Target, a PRC-barrel domain-containing protein from Archaea: MLEEASELMGLQVYTSAGIYLGNVTNLVIDIDKKKVEGLFINETNPLLVEESKAVSVPFRWIQSIGDIIILRYFPKRVSSKKPAAKI
Starting binder, a nanobody: EVQLVESGGGVVQPGGSLRLSCAASGSISGIQAMAWYRQAPGKQRELVALIASQGRSASADSVKGRFTISRVNAKDTVYLQMNSLRPEDTALYYCYMTTRQGSKWNIYWGQGTLVTVSS

Every structure here, and every gain or loss in binding, is computed by a structure prediction model from its own score for the interface; nothing has been measured. Residue numbers simply count along each chain as shown.

The first mutant carries two swaps, A58F in CDR2 and W105M in CDR3, and is predicted to diminish binding, so the starting design stays the best so far. In that design the binder's A58 lies against the target's I68 and I70, while W105 covers the target's I19 and L47. Neither new side chain is placed with confidence. Phenylalanine is much larger than alanine and may simply not fit in the space beside the two isoleucines, though the pair can't be separated here.

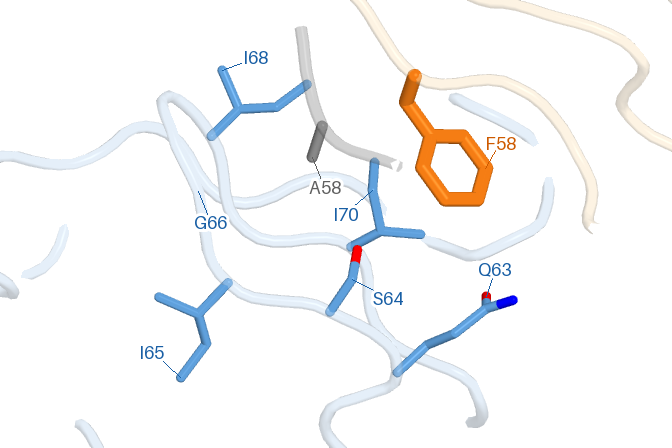
Close-up of A58F, with the old side chain gray, the new one orange and the target's residues, including I68 and I70, blue. Dashes in these pictures mark polar contacts in a single prediction; the text counts only contacts that most of the models share.

Next come Q32E in CDR1 and W105T in CDR3, made together. This mutant is predicted to boost binding and becomes the best design so far. Residue 32 makes only slight contact with the target's G18 loop before and after, now reaching A17 and I19 as well. T105 keeps its contact with the target's I19 but gives up L47, and the binder's Q54 gains an H-bond to the target's Y14. A smaller residue at 105 may let the loops settle more closely, but the gain belongs to the pair.

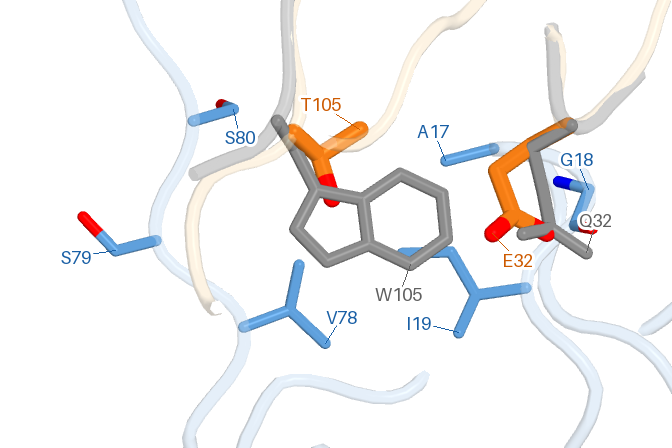
Q32E and W105T beside the target's A17, G18 and I19, with the old binder laid onto the new pose.

R100I, a single swap in CDR3, is predicted to boost binding, and it is carried forward. Both the arginine and the isoleucine lie against the target's L47. A greasy side chain probably suits a leucine better than a charged one does. Contacts improve nearby too: the binder's E32 now rests on the target's Y14, and the side chain of T98 H-bonds to the backbone of G18.

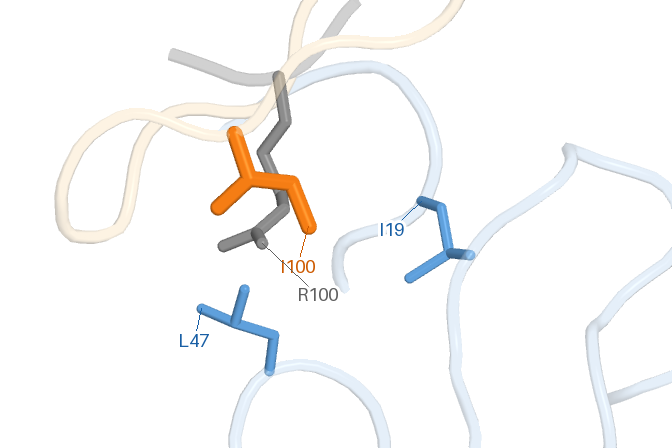
R100I next to the target's I19 and L47.

With A58K, the swap is again a single one, this time in CDR2. It is predicted to diminish binding by a large margin, and the best design so far is unchanged. The binder's A58 sits against the target's I70, and the model can't place the lysine with any confidence. A long, charged side chain is likely a poor match for a tight, greasy spot.

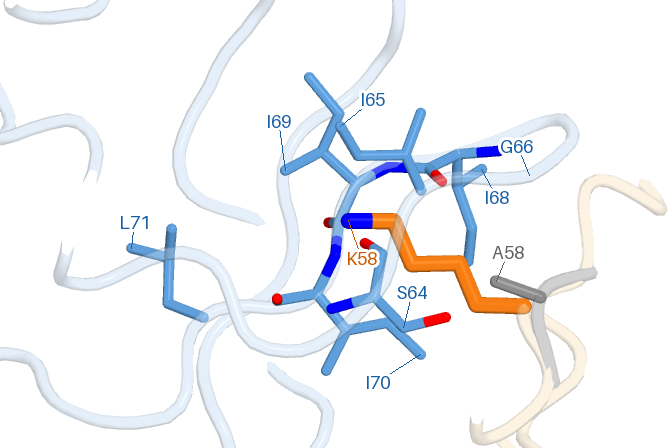
A58K near the target's I68 and I70, with the variant laid onto the earlier design's pose.

The following mutant pairs L50I in CDR2 with G102H in CDR3. Binding is predicted to drop sharply, and the pair is dropped. On paper I50 does well, keeping the target's I70 and adding G18. G102 only grazed the target's L47, and H102 makes no lasting contact at all. The contacts don't account for so large a loss; one possibility is that a bulky histidine in place of a glycine disturbs the CDR3 loop.

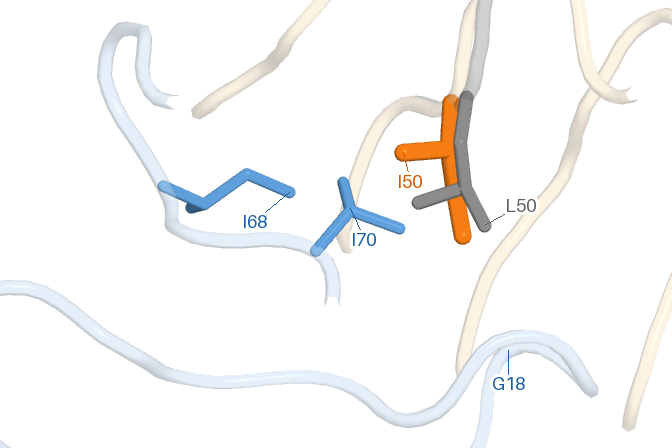
L50I with the target's G18, I68 and I70.

A58E and S103E put two acids into the binder, one in CDR2 and one in CDR3. The mutant is predicted to diminish binding greatly, leaving the best design so far as it was. A58 had its contact with the target's I70, and S103 had a marginal one with L47; neither glutamate is confidently placed. Both target residues are greasy, so a negative charge beside them is probably unwelcome, whichever swap does more of the harm.

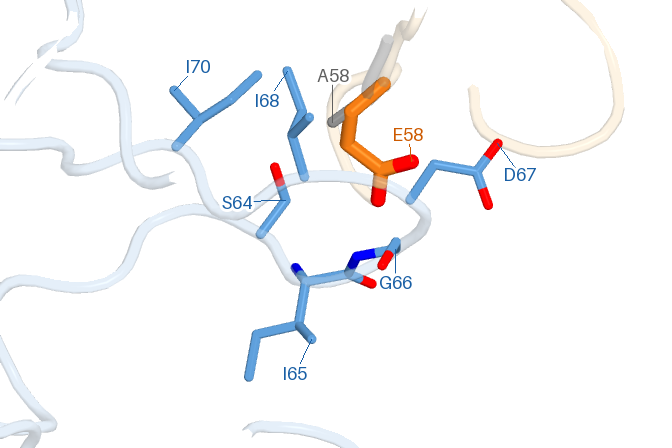
A58E near the target's D67, I68 and I70.

In CDR3, Y96W and T98Y are swapped in together. The predicted effect is a large loss of binding, and neither is kept. Before the change, the side chain of the binder's Y96 H-bonds to the backbone of the target's A17 and also lies against that residue, while T98 H-bonds through its side chain to the backbone of G18. Both new side chains are left without a confident position. They are bulkier than the ones they replace, and there may not be room for them here.

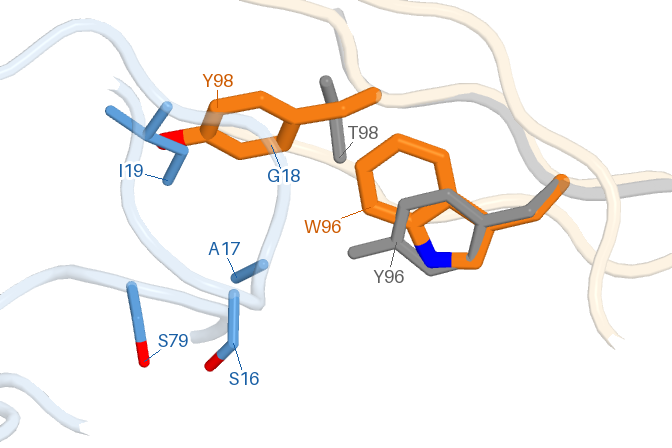
Y96W and T98Y around the target's A17 and G18, with the variant laid onto the earlier design's pose.

E32N in CDR1 and A58G in CDR2 make up the next mutant, which is predicted to weaken binding severely, so the best design so far holds. E32 had been touching the target's Y14 and I19 and H-bonding to the backbone of Y20; N32 H-bonds to the backbone of G18 instead. G58 hardly meets the target's I68 and I70. Elsewhere, the binder's R56 and S57 lose their contacts with D67, and T98 loses its H-bond to G18. Glycine has no side chain to fill the space alanine filled, which may loosen this edge, but the asparagine could share the blame.

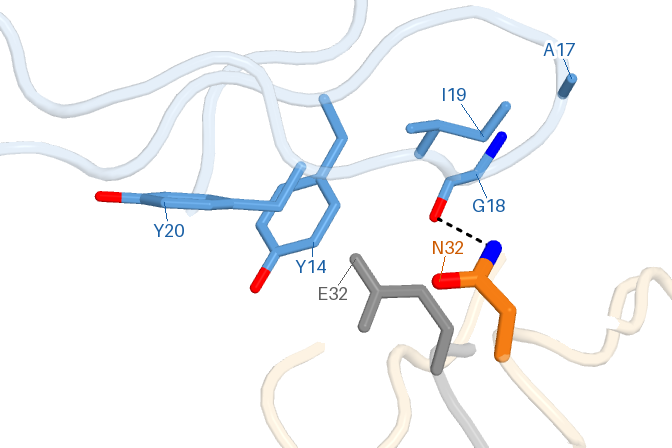
E32N beside the target's Y14, G18, I19 and Y20.

K104R, in CDR3, is predicted to leave binding about where it was, and the best design so far is retained. Neither the lysine nor the arginine has a steady contact with the target. Exchanging one positive charge for another, away from the interface, would be expected to matter little.

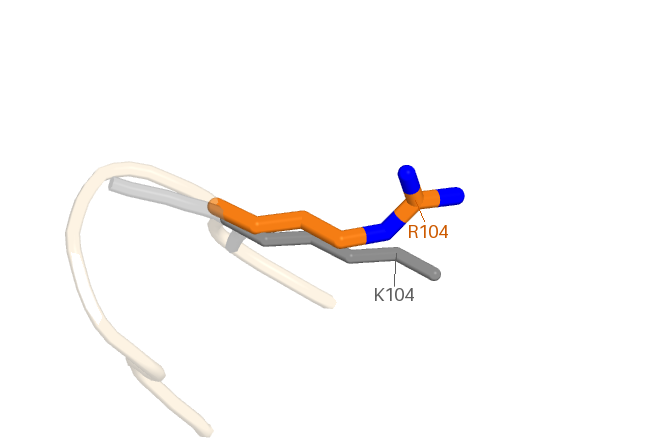
K104R, with no target residue close enough to be drawn.

T105M changes one CDR3 residue and is predicted to diminish binding; the threonine stays. Both side chains lie against the target's I19, so the listed contacts don't explain the loss. Perhaps the longer, more flexible methionine is harder to accommodate.

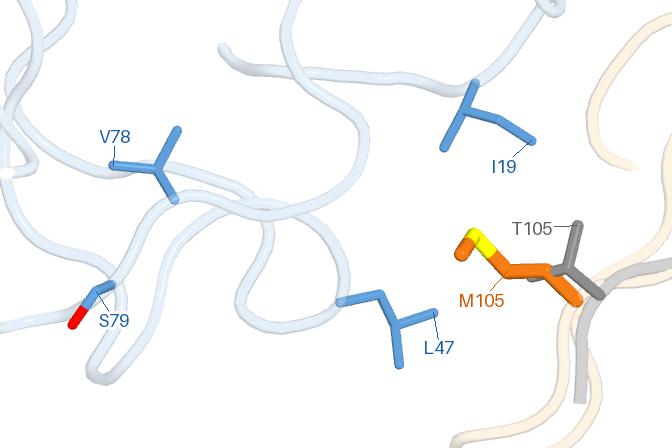
T105M with the target's I19 and L47.

Then E32Y in CDR1 is combined with S103E in CDR3. Binding is predicted to fall by a large amount, and the mutant is set aside. Contact alone would suggest otherwise: Y32 keeps the H-bond to the backbone of the target's Y20 and spreads over Y14, G18, I19 and Y20, while E103 now lies on L47. What is lost is the negative charge at 32, and what is added is one beside a leucine. Either could be costly, but the contacts don't settle it.

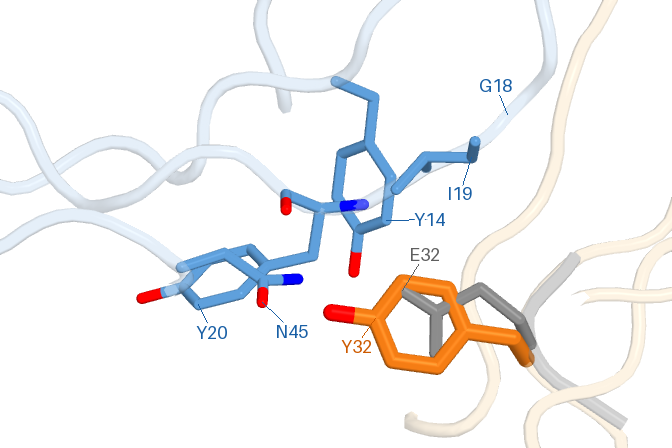
E32Y among the target's Y14, G18, I19 and Y20.

A33T in CDR1 and Y96L in CDR3 are tested as a pair, and predicted binding is essentially unchanged, so the best design so far carries on without them. T33 adds the target's Y14 to the existing contact with G18, and its side chain H-bonds to the backbone of G18. L96 still covers the target's A17 but can't make the H-bond that Y96 made there. Around them, E32 trades its H-bond to the backbone of Y20 for one to Y14, and T98 shifts its own from G18 to A17. A plausible reading is that the new H-bonds offset the lost ones.

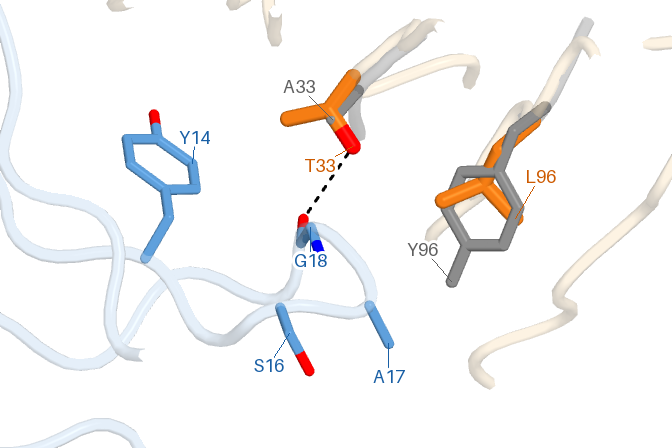
A33T and Y96L with the target's Y14, A17 and G18.

S59Y in CDR2 joins T98W in CDR3 in a mutant predicted to diminish binding drastically; it goes no further. The backbone of the binder's S59 H-bonds to the target's S64, and T98 holds the backbone of G18 through its side chain. Neither aromatic replacement is confidently positioned. Both are far larger than the residues they replace, so crowding is a reasonable suspicion at either site.

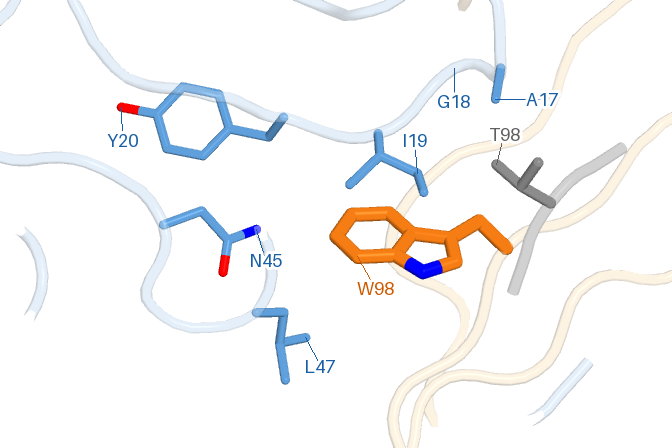
T98W near the target's G18, I19 and L47.

T98V and N106D, both in CDR3, are predicted to boost binding together, and this mutant becomes the best design so far. V98 gives up the side-chain H-bond to the target's G18 and lies against that residue instead, while the binder's I100 now reaches I19 as well as L47. E32 loses Y14 and T105 loses I19. D106, like N106, has no steady contact. A greasy valine may suit this stretch of the target better than threonine does, but the aspartate's share is unknown.

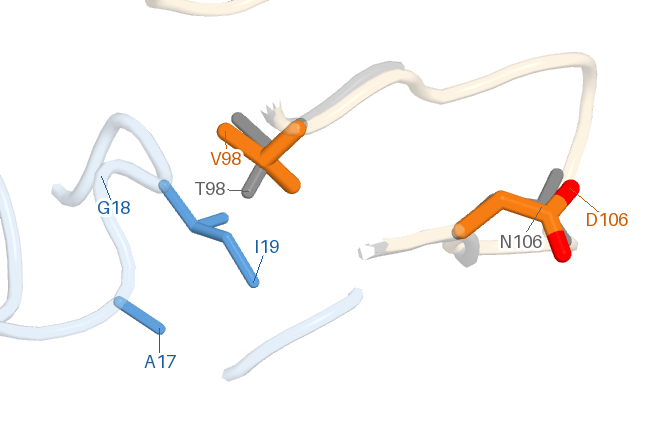
T98V and N106D by the target's A17, G18 and I19.

R56T in CDR2 and S103T in CDR3 come next, and the pair is predicted to diminish binding; the best design so far remains. R56 lies along the target's D67 and I68, whereas T56 keeps only D67. T103 does gain a contact with L47, evidently not enough to compensate. Losing a positive charge beside an aspartate is the likeliest cost.

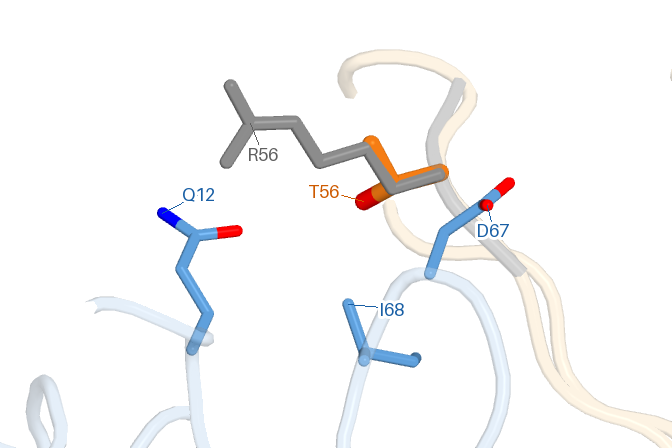
R56T with the target's D67 and I68.

Two neighbors in CDR2 change in the mutant with A58S and S59Y, which is predicted to cut binding heavily and is not kept. S58 looks well connected, with H-bonds to the target's S64 and to the backbones of G66 and I68, and it still touches I68 and I70. Y59, however, barely meets S64, where the backbone of S59 had made an H-bond. The bulk of the tyrosine may push this strand edge out of place, outweighing what the serine gains.

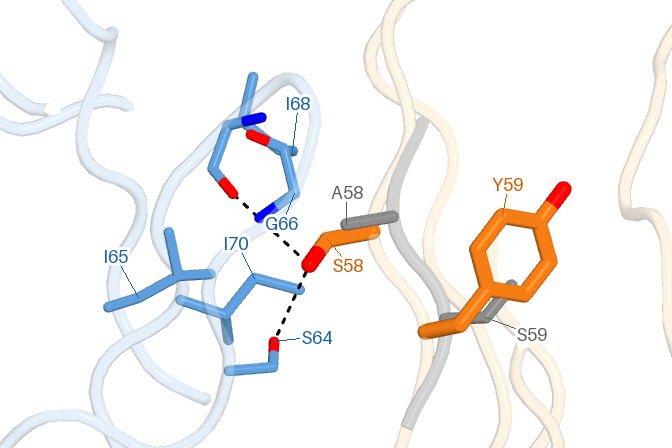
A58S and S59Y near the target's S64, I68 and I70, with the old binder laid onto the new pose.

E32F in CDR1 and A58S in CDR2 are likewise predicted to bring a large loss of binding, and the best design so far stands. E32 had been resting on the target's I19 and H-bonding to the backbone of Y20, with A58 against I68 and I70. Neither replacement has a confident position. Phenylalanine can offer no side-chain H-bond at 32, which may be part of the cost.

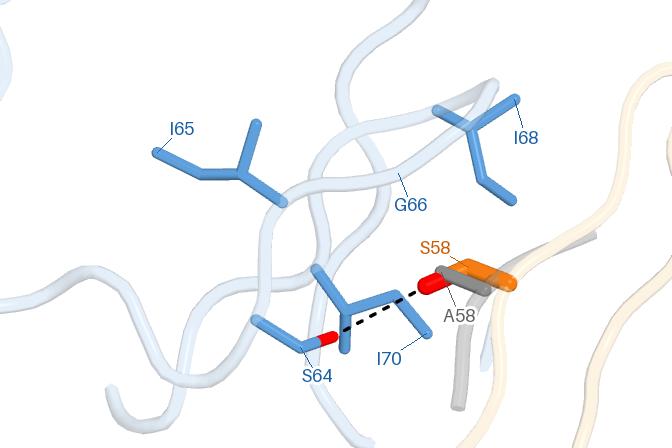
A58S beside the target's I68 and I70.

With E32H in CDR1 and A58G in CDR2, predicted binding is again far weaker, and the mutant is rejected. H32 keeps I19 and the H-bond to the backbone of the target's Y20, and adds contact with Y20 itself. G58 hardly touches I68 and I70, the binder's S57 loses its backbone H-bond with D67, and I100 loses I19. The binder's L50 picks up Y14 and G18, to no evident benefit. Since H32 holds its contacts, the missing methyl group at 58 is a fair suspect, though not a proven one.

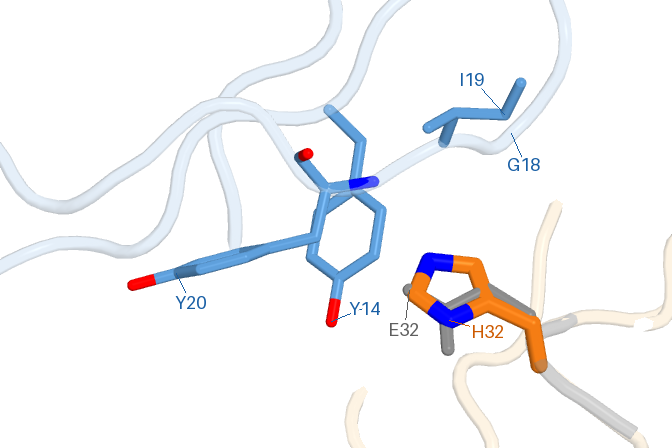
E32H around the target's G18, I19 and Y20, with the old binder laid onto the new pose.

The overall best is therefore the design with Q32E, T98V, R100I, W105T and N106D, predicted to bind far better than the starting nanobody: EVQLVESGGGVVQPGGSLRLSCAASGSISGIEAMAWYRQAPGKQRELVALIASQGRSASADSVKGRFTISRVNAKDTVYLQMNSLRPEDTALYYCYMVTIQGSKTDIYWGQGTLVTVSS

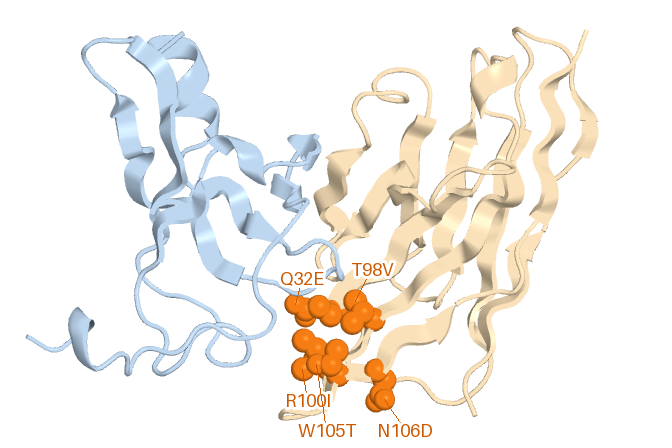
The whole final complex, target pale blue and binder pale orange, with the side chains that differ from the start as orange spheres.

What the predictions favor is a binder that covers two neighboring areas of this target. On the greasy patch of I68 and I70, they want a small, nonpolar residue at 58. Alanine outranks every replacement tried there: lysine fails on its own, and phenylalanine, glutamate, glycine and serine all sit in losing pairs. L47 and L50 of the binder support the same patch, and L50I lost only in company with another swap. Alongside, a positive charge at 56 appears to suit D67, and a small residue at 59 appears to suit the H-bond to S64.

Over the loop from A17 to Y20 and nearby L47, CDR3 does best with compact, greasy side chains. Isoleucine at 100 is the clearest gain, because it was tested alone. Valine at 98 is favored along with N106D, while tyrosine and tryptophan at 98 appear only in losing pairs. At 96, tyrosine serves well and leucine may do as well, but tryptophan looks risky. Threonine at 105 is preferred to methionine, and it replaced tryptophan in a winning pair. Glutamate at 32 is the best choice seen, although each alternative was tried with a second swap.

The things to avoid are charge against the isoleucines, probably an acid at 103 near L47, and large aromatics where small residues fit closely. Counting contacts is not enough either: several mutants kept or gained them and were still predicted to bind worse.